The surface that this nanobody covered on ribosome-binding factor A, from a Marinimicrobia bacterium, ran from a helix across neighbouring strands to a loop. We made and tested none of these binders, so every structure and outcome was a prediction.

Here is the target: MVKLNTKPFARSERVEQQVLKTINQILLKDLDLRKYGFLTFSDVKMTSDLKHANLFYSIINPTKDLKIINKELNLLVPTFRKYLSMSLKLRSTPTLKFIYDDSFEQFQKINELMKKID

And here is the starting nanobody, numbered sequentially rather than by an antibody scheme: DVQLVESGGGLVQPGGSLRLSCAASESISVYGFMAWYRQGPGEQRELVAVIFLNGRKLYADSVKGRFTISRDNAKNMVYLLMSNLRPEDTAVYYCNRRKRGPWGQGTQVTVSS

The two are predicted to dock like this:
């Protein structure tokens, strides 16, 4: 059943929206990740105490093995935390973890076949 | 979470056109993308079209050249302009900011034979 009642956003949901906006703006203005393909953030899920955030991302035409990209992105956590602390006035900046989201797998199967062995 | 309401569906003859609308309860400029999905009778929901924050667009092969996704951030609207409709386009169409729920009620498009 689809959610019938829309309750006011929980505090964590409002912060999740702010974080999502900020990290997508980082990609537009501040940090060039085109070496991995076309990357976008689709969702942010935070713990209720706002101390931990999972950042869900998708990639079109990835240039490397997805596991390698995920490892390299997670090395950028300090950089993203810096941008978040500058943009958001949270009591403390949450820990971050980048999680791959398969939203565009439908399109990538065709591209995978065309890329072939190289 | 944002509320998304789809509209603009209806009954149309093959070769006809429809414009679907997706009204959002809050700003859509925070999301990395907005997308249209569809689900035909007894089928799984499939991705139809995507518009990204930077304006890039992607389409399923089955609709390329016939469908156009667009957005109006000032009005918090996403659109799907469908032309040259075929019976196989018959489905409930949904918009969403992600692949998973919650989903709206959708809007039914029926292309009559």
């Amino acid at each position: 059943m689809v959610k019938l009642n829309t309750k006011p956003f929980a505090r964590s949901e409002r912060v999740e929206q702010q974080v999502l906006k900020t990290i997508n703006q980082i990609l537009l203005k501040d940090l060039d990740l085109r070496k991995y393909g076309f990357l976008t953030f689709s969702d942010v899920k935070m713990t209720s105490d706002l101390k931990h955030a999972n950042l869900f991302y998708s990639i079109i035409n990835p240039t490397k093995d997805l596991k390698i990209i995920n490892k390299e992105l997670n090395l950028l956590v300090p950089t993203f935390r810096k941008y978040l602390s500058m943009s958001l006035k949270l009591r403390s900046t949450p820990t971050l973890k980048f999680i791959y989201d398969d939203s565009f797998e439908q399109f990538q199967k065709i591209n995978e076949l065309m890329k072939k062995i190289d | 979470d944002v509320q998304l309401v789809e509209s603009g569906g209806g009954l149309v003859q093959p070769g006809g056109s429809l414009r679907l609308s997706c009204a959002a309860s809050e700003s859509i400029s925070v999301y990395g993308f907005m997308a249209w999905y569809r689900q035909g009778p007894g089928e799984q929901r499939e991705l139809v079209a995507v518009i990204f924050l930077n304006g890039r667009k992607l389409y399923a092969d089955s609709v390329k050249g016939r469908f156009t996704i667009s957005r109006d951030n000032a009005k918090n609207m996403v659109y799907l302009l469908m032309s040259n409709l075929r019976p196989e386009d018959t489905a409930v169409y949904y918009c969403n900011r992600r692949k998973r729920g919650p989903w709206g009620q959708g809007t039914q498009v029926t292309v009559s034979s």

Each round mutated the best binder so far, the template. Mutated residues belonged to the binder, and the partners they touched to the target.

We began with Y31N, G32I and R97F. Y31 had lain against L20 and hydrogen-bonded to Q17, G32's backbone had bonded to T40, and R97 had paired with D43. The predicted outcome was a large loss of affinity. No reliable pose emerged, leaving the cause open.

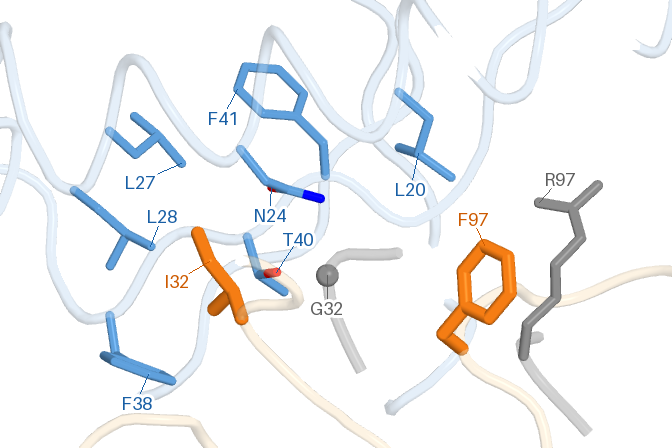
G32I and R97F near the target's L20, T40 and F41, with old side chains gray, new ones orange and target residues blue. Here and below, any dashes link polar atoms that lie close in one sampled model; the discussion ignores those that don't recur across predictions.

Round two combined Y31I, F52L and R98T. Y31 had met the helix, F52 had nestled among F38, T40, I60 and F104, and R98 had paired with D43. With these present, the predicted hold loosened greatly. The binder's placement was uncertain; lost rings or lost charge could have been responsible.

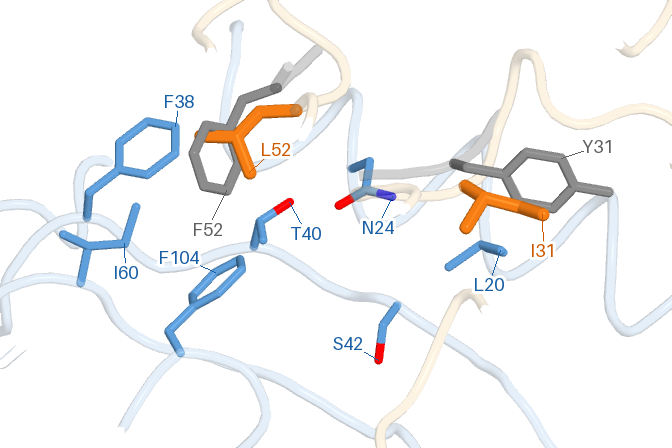
F52L and Y31I beside the target's L20, F38, I60 and F104.

Next came F52N, in that same hydrophobic patch, and K99N, where lysine had touched S103 and formed a salt bridge with D102. Computed binding strength shrank sharply, with no dependable pose. Small, neutral asparagine probably replaced neither a greasy ring nor a charge well.

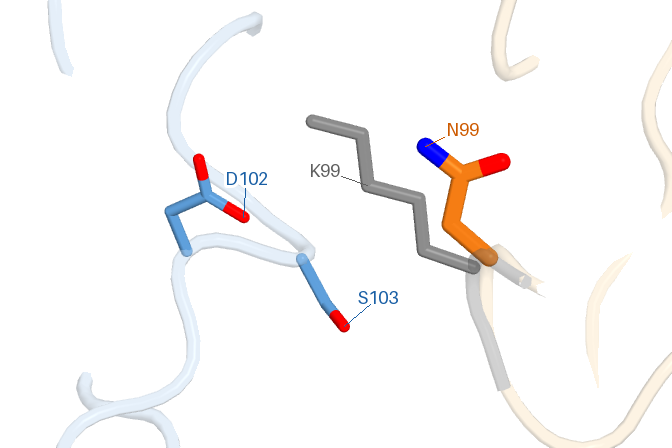
K99N near the target's D102 and S103, laid onto the template's pose.

Round four tried Y31S and G32W, at the contacts with Q17, L20 and T40, plus L58F, where leucine had touched I60 and F107. These were predicted to leave a far poorer binder. S31 had no lasting partner, W32 reached L20, N24, T40 and F41, and F58 added F38. The binder shifted, perhaps to accommodate tryptophan, and its K99 lost D102.

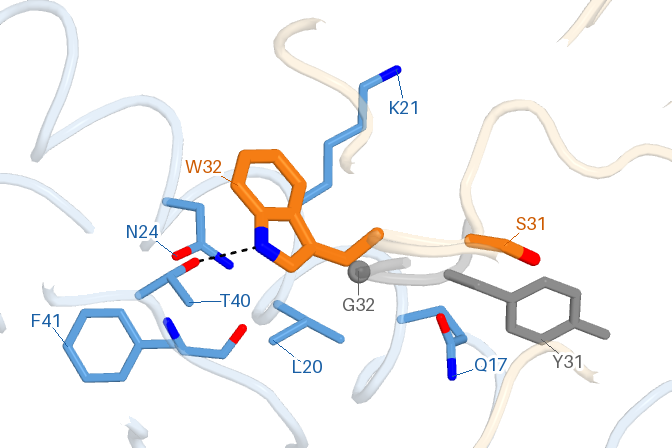
G32W and Y31S near the target's Q17, L20 and T40, with the old binder laid onto the new pose.

Then came L53R, Y59H and R97K. L53 had rested against N24 and L28, Y59 had grazed F107, and R97 had bridged to D43. Predicted binding went down. R53 kept only N24, and K97 retained D43 but approached the like-charged K45. The pose moved, and the binder's second loop, CDR2, lost some contact with F38, T40 and I60, which may explain the decline.

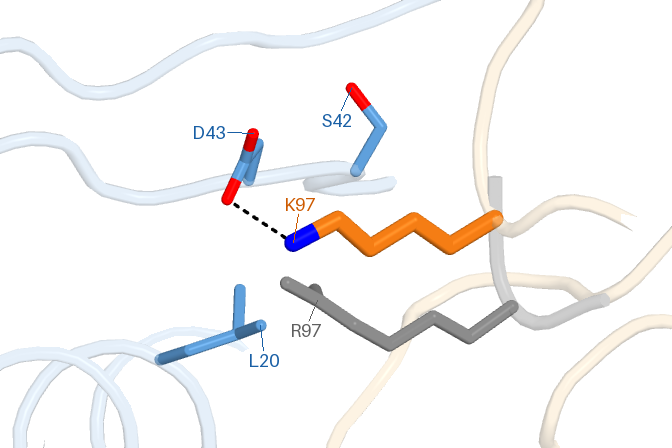
R97K beside the target's L20, S42 and D43.

Round six brought F33A, F52Y and Y59F. F33 had touched S42 and F104, F52 the hydrophobic patch, and Y59 the edge of F107. The prediction was essentially unchanged affinity, so the template stayed. A33 still reached F104, and Y52 kept its partners except I60. Retaining an aromatic ring at 52 plausibly preserved the fit.

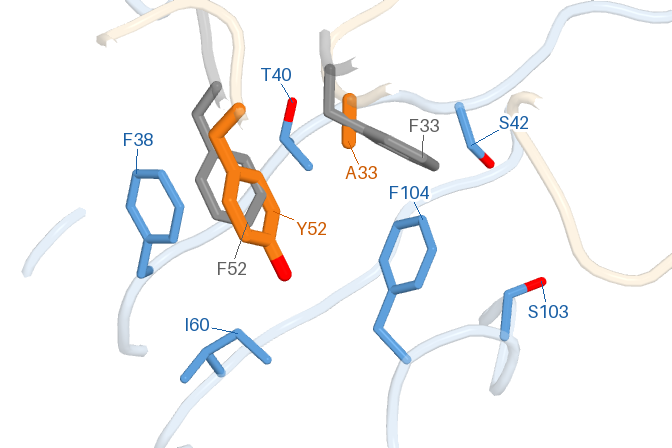
F52Y and F33A near the target's F38, T40, S42 and F104.

Round seven introduced V30W, Y31F and R56K, whose predecessors had touched K21, Q17 with L20, and F38, respectively. With all three, the modelled hold tightened, and this became the template. W30 spread across L20 and K21, its backbone bonding to N24. F31 only brushed N24, and K56 kept F38. Tryptophan's broad face probably covered the helix better, though it was not tried alone.

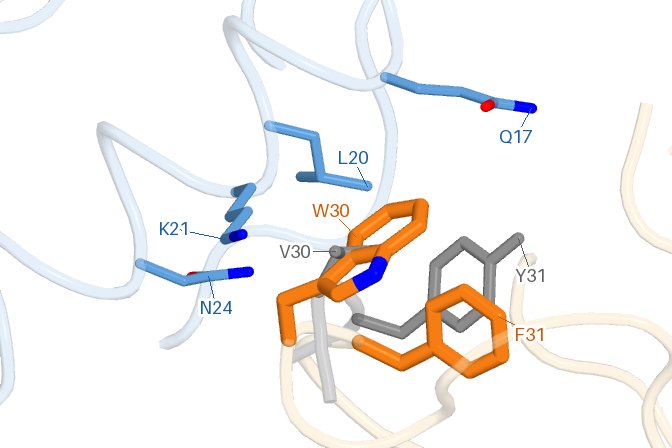
V30W and Y31F near the target's Q17, L20, K21 and N24.

On that template came F33A, F52I and K99S. F33 had met S42 and F104, F52 had met T40, I60 and F104, and K99 now lay against D101. Predicted binding strength fell steeply. A33 kept F104, I52 kept only T40, and S99 hydrogen-bonded to S103. Since F33A had appeared in a neutral round, suspicion fell on the other two.

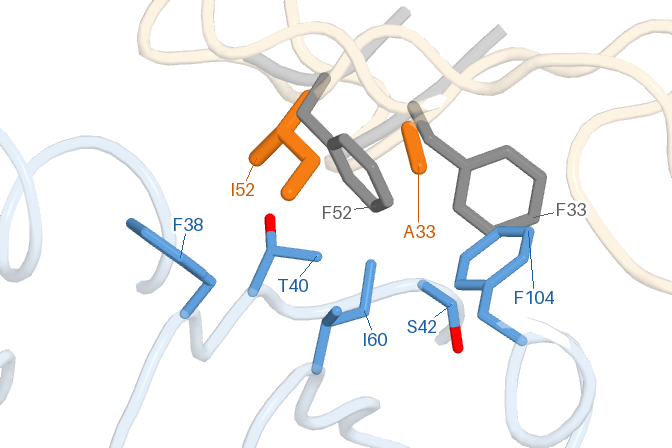
F52I and F33A beside the target's T40, S42, I60 and F104.

Round nine paired W30S with L53G, where the old residues had covered the helix at L20, K21, N24 and L28. Against the template, we were left with a much poorer predicted binder. In a shifted pose, S30 met Q25 and G53 skimmed F38. Removing so much hydrophobic surface probably unseated these loops.

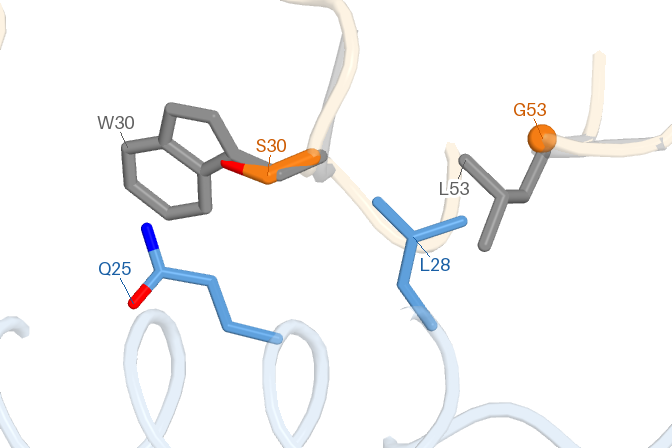
W30S and L53G near the target's Q25 and L28, with the old binder laid onto the new pose.

We then saw G32P, N54S and L58F. G32's backbone had bonded to T40 and F41, N54 had touched F38, and L58 had touched F107. Computed binding went up, and all three were carried forward. P32 gave up those bonds and settled against L20, S54 scarcely reached F38, and F58 spanned F38, I60 and F107. Wider nonpolar contact may have helped, although L58F had not rescued round four.

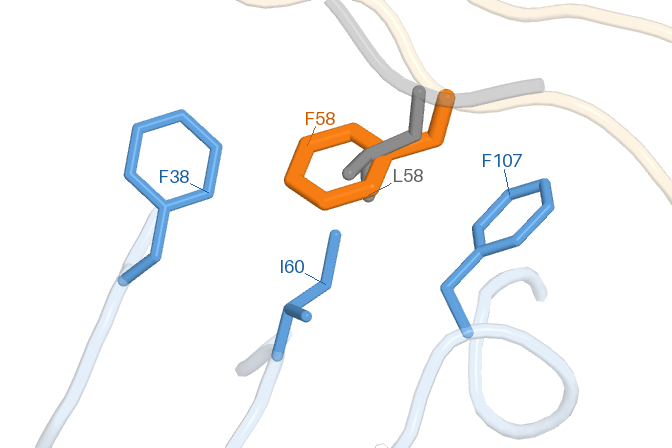
L58F beside the target's F38, I60 and F107.

Round eleven applied F58W to that spanning ring and R98Q to an arginine resting against D43. The predicted result was a large drop in affinity. Without a trustworthy pose, we could only suspect an oversized ring or a missing charge.

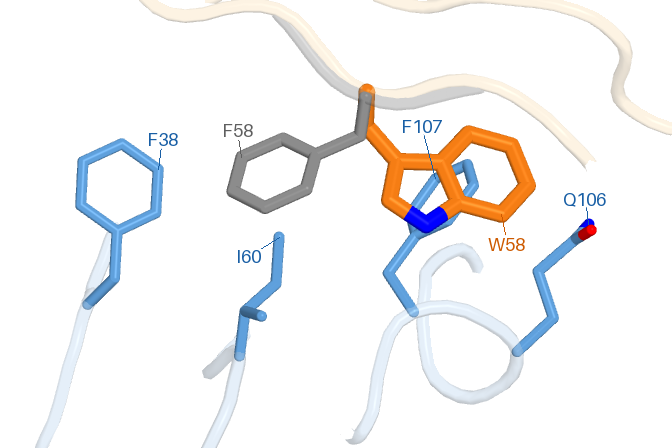
F58W near the target's F38, I60 and F107, laid onto the template's pose.

W30V, P32I and R100Q followed. W30 had covered Q17, L20 and K21, and P32 had touched L20. R100, though near K45, had bridged E16 and D43 and bonded to V44's backbone. With these mutations, the expected hold slackened greatly, and no clear pose appeared. Less helix coverage and lost salt bridges were both plausible causes.

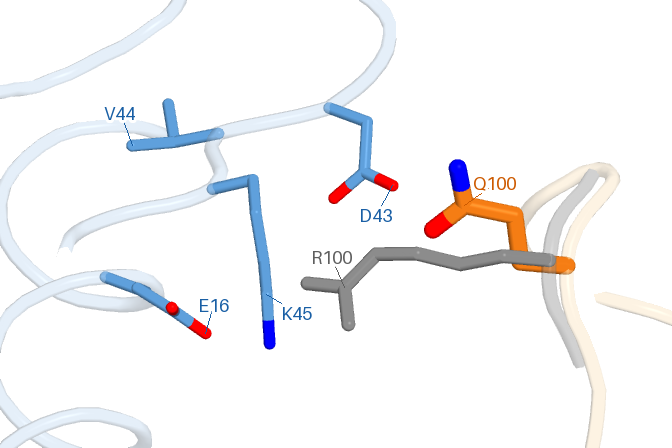
R100Q near the target's E16, D43, V44 and K45, laid onto the template's pose.

Round thirteen combined F33L, where the ring had touched S42 and F104, with K57I, where lysine had no regular partner. Predicted binding strength grew, giving a new template. L33 kept only F104, I57 stayed clear of the target, and the binder's R98 gained a salt bridge to D43. That bridge may have contributed, but the mutated residues' own contacts did not explain the gain.

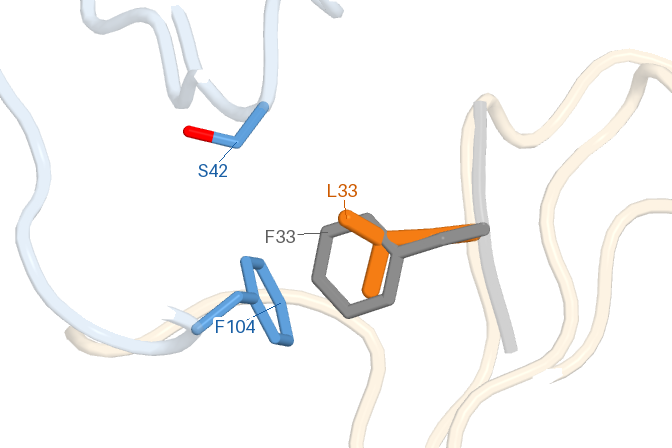
F33L beside the target's S42 and F104.

Next were L33M, F52V and R98N, at the contacts with F104, the hydrophobic patch and D43, respectively. They were predicted to make a far weaker binder, which could not be placed reliably. Valine was probably too short for the patch, and asparagine could not form a salt bridge.

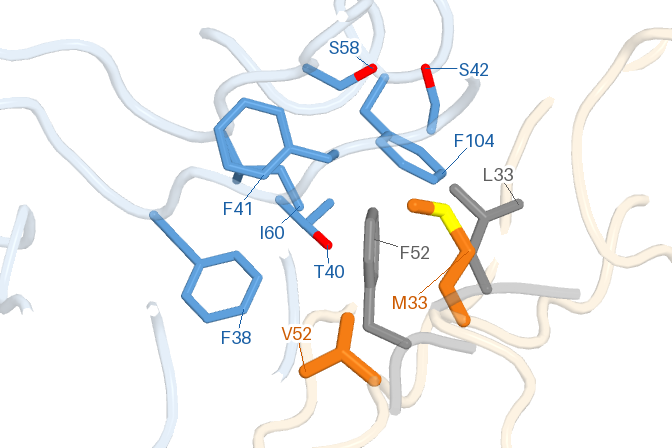
F52V and L33M near the target's F38, T40, I60 and F104.

Round fifteen tried P32I, F52Q and F58A. P32 had leaned on L20, while the two rings together had covered F38, T40, I60, F104 and F107. Modelled binding went far down, with no settled pose. Losing both rings seemed the likeliest reason.

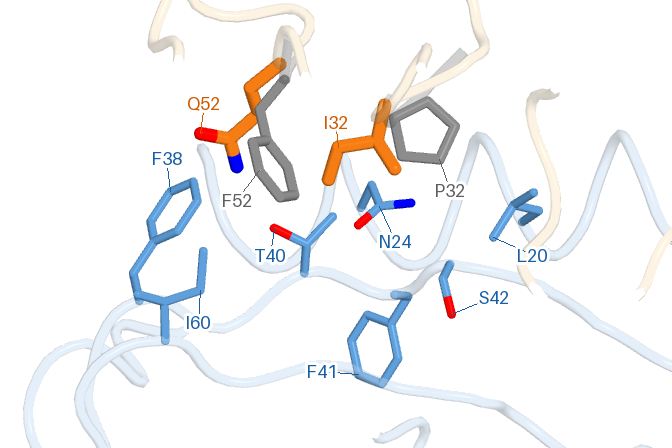
F52Q and P32I near the target's L20, F38, T40 and I60, laid onto the template's pose.

F52L and F58I then replaced those same rings, which shared F38 and I60, with branched hydrocarbon side chains. The predicted outcome was a heavy loss of affinity, and the pose was uncertain. Hydrophobicity alone apparently did not suffice; at least one position seemed to need a ring's size or flatness.

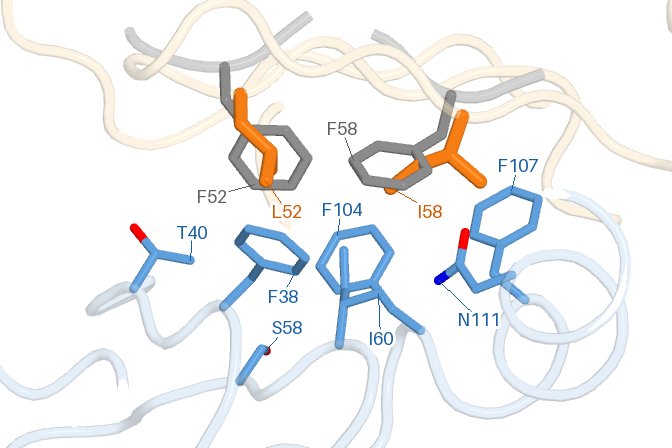
F52L and F58I beside the target's F38, I60, F104 and F107.

Round seventeen paired V50P, where valine had touched F104 and F107, with K99S, where lysine had bridged to D102. With both present, the computed grip loosened severely. P50 kept its partners, while S99 hydrogen-bonded to S103. Elsewhere, the binder's F58 lost F38, and its R100 lost E16 and V44. Proline may have distorted its strand, or the missing charge may have unsettled the third loop, CDR3.

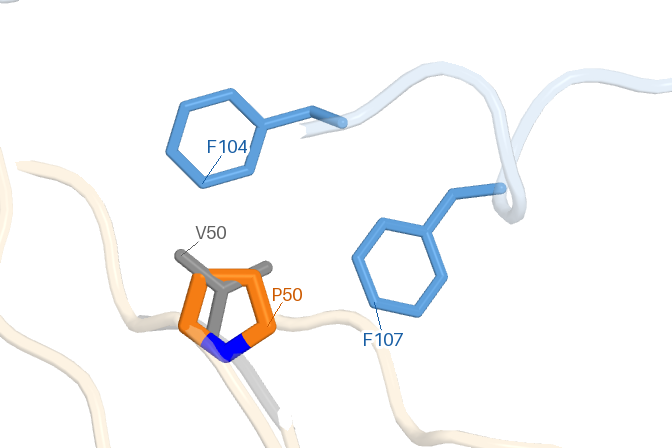
V50P beside the target's F104 and F107.

Round eighteen brought R97H and K99N. R97 now merely grazed Q17, L20 and S42, whereas K99 had paired with D102. Predicted binding strength dwindled sharply, and no convincing pose emerged. Lysine's charge was the more obvious loss, though histidine could not be cleared.

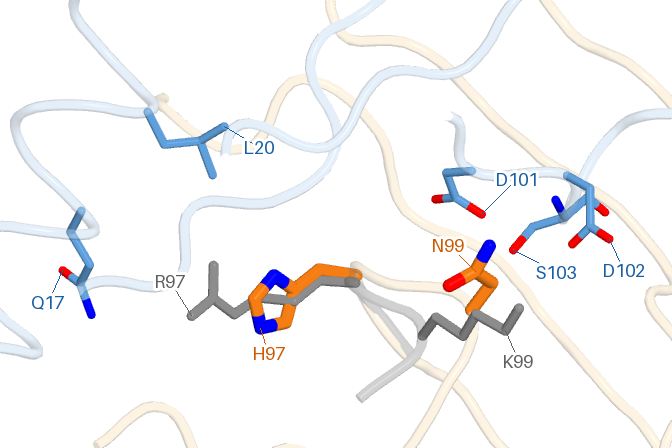
K99N and R97H near the target's Q17, L20 and D102, laid onto the template's pose.

The best design was therefore that of round thirteen, carrying V30W, Y31F, G32P, F33L, N54S, R56K, K57I and L58F. It had a confidently modelled interface and was predicted to bind far better than the start.

Its sequence was: DVQLVESGGGLVQPGGSLRLSCAASESISWFPLMAWYRQGPGEQRELVAVIFLSGKIFYADSVKGRFTISRDNAKNMVYLLMSNLRPEDTAVYYCNRRKRGPWGQGTQVTVSS

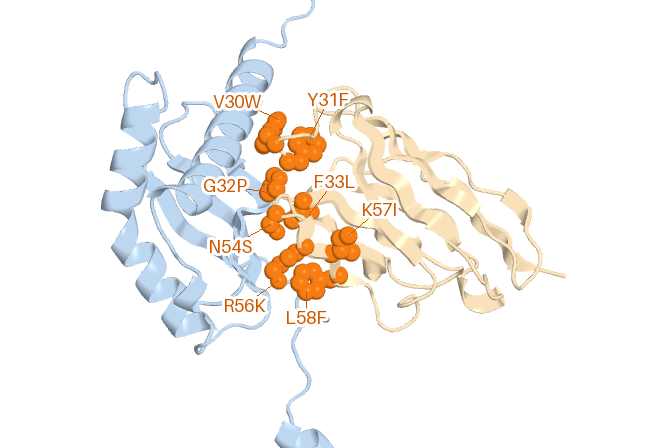
The final complex, with the target pale blue, the binder pale orange and side chains that differ from the start as orange spheres.

So what did this target want? Mutations always came in groups, so these preferences were inferred. The predictions favored aromatic rings at binder positions 52 and 58, ideally phenylalanine, over the target's F38, I60, F104 and F107, with the binder's L33, L47 and V50 alongside. Against the helix around the target's L20, they favored a broad tryptophan at 30 and a compact proline at 32. They also favored positive side chains at 98, 99 and 100, facing the target's D43, D102 and E16.

The changes to avoid, by these predictions, were nonaromatic residues at 52, shrinking 30 and 53 together, isoleucine or tryptophan at 32, and neutralizing those three charges in CDR3.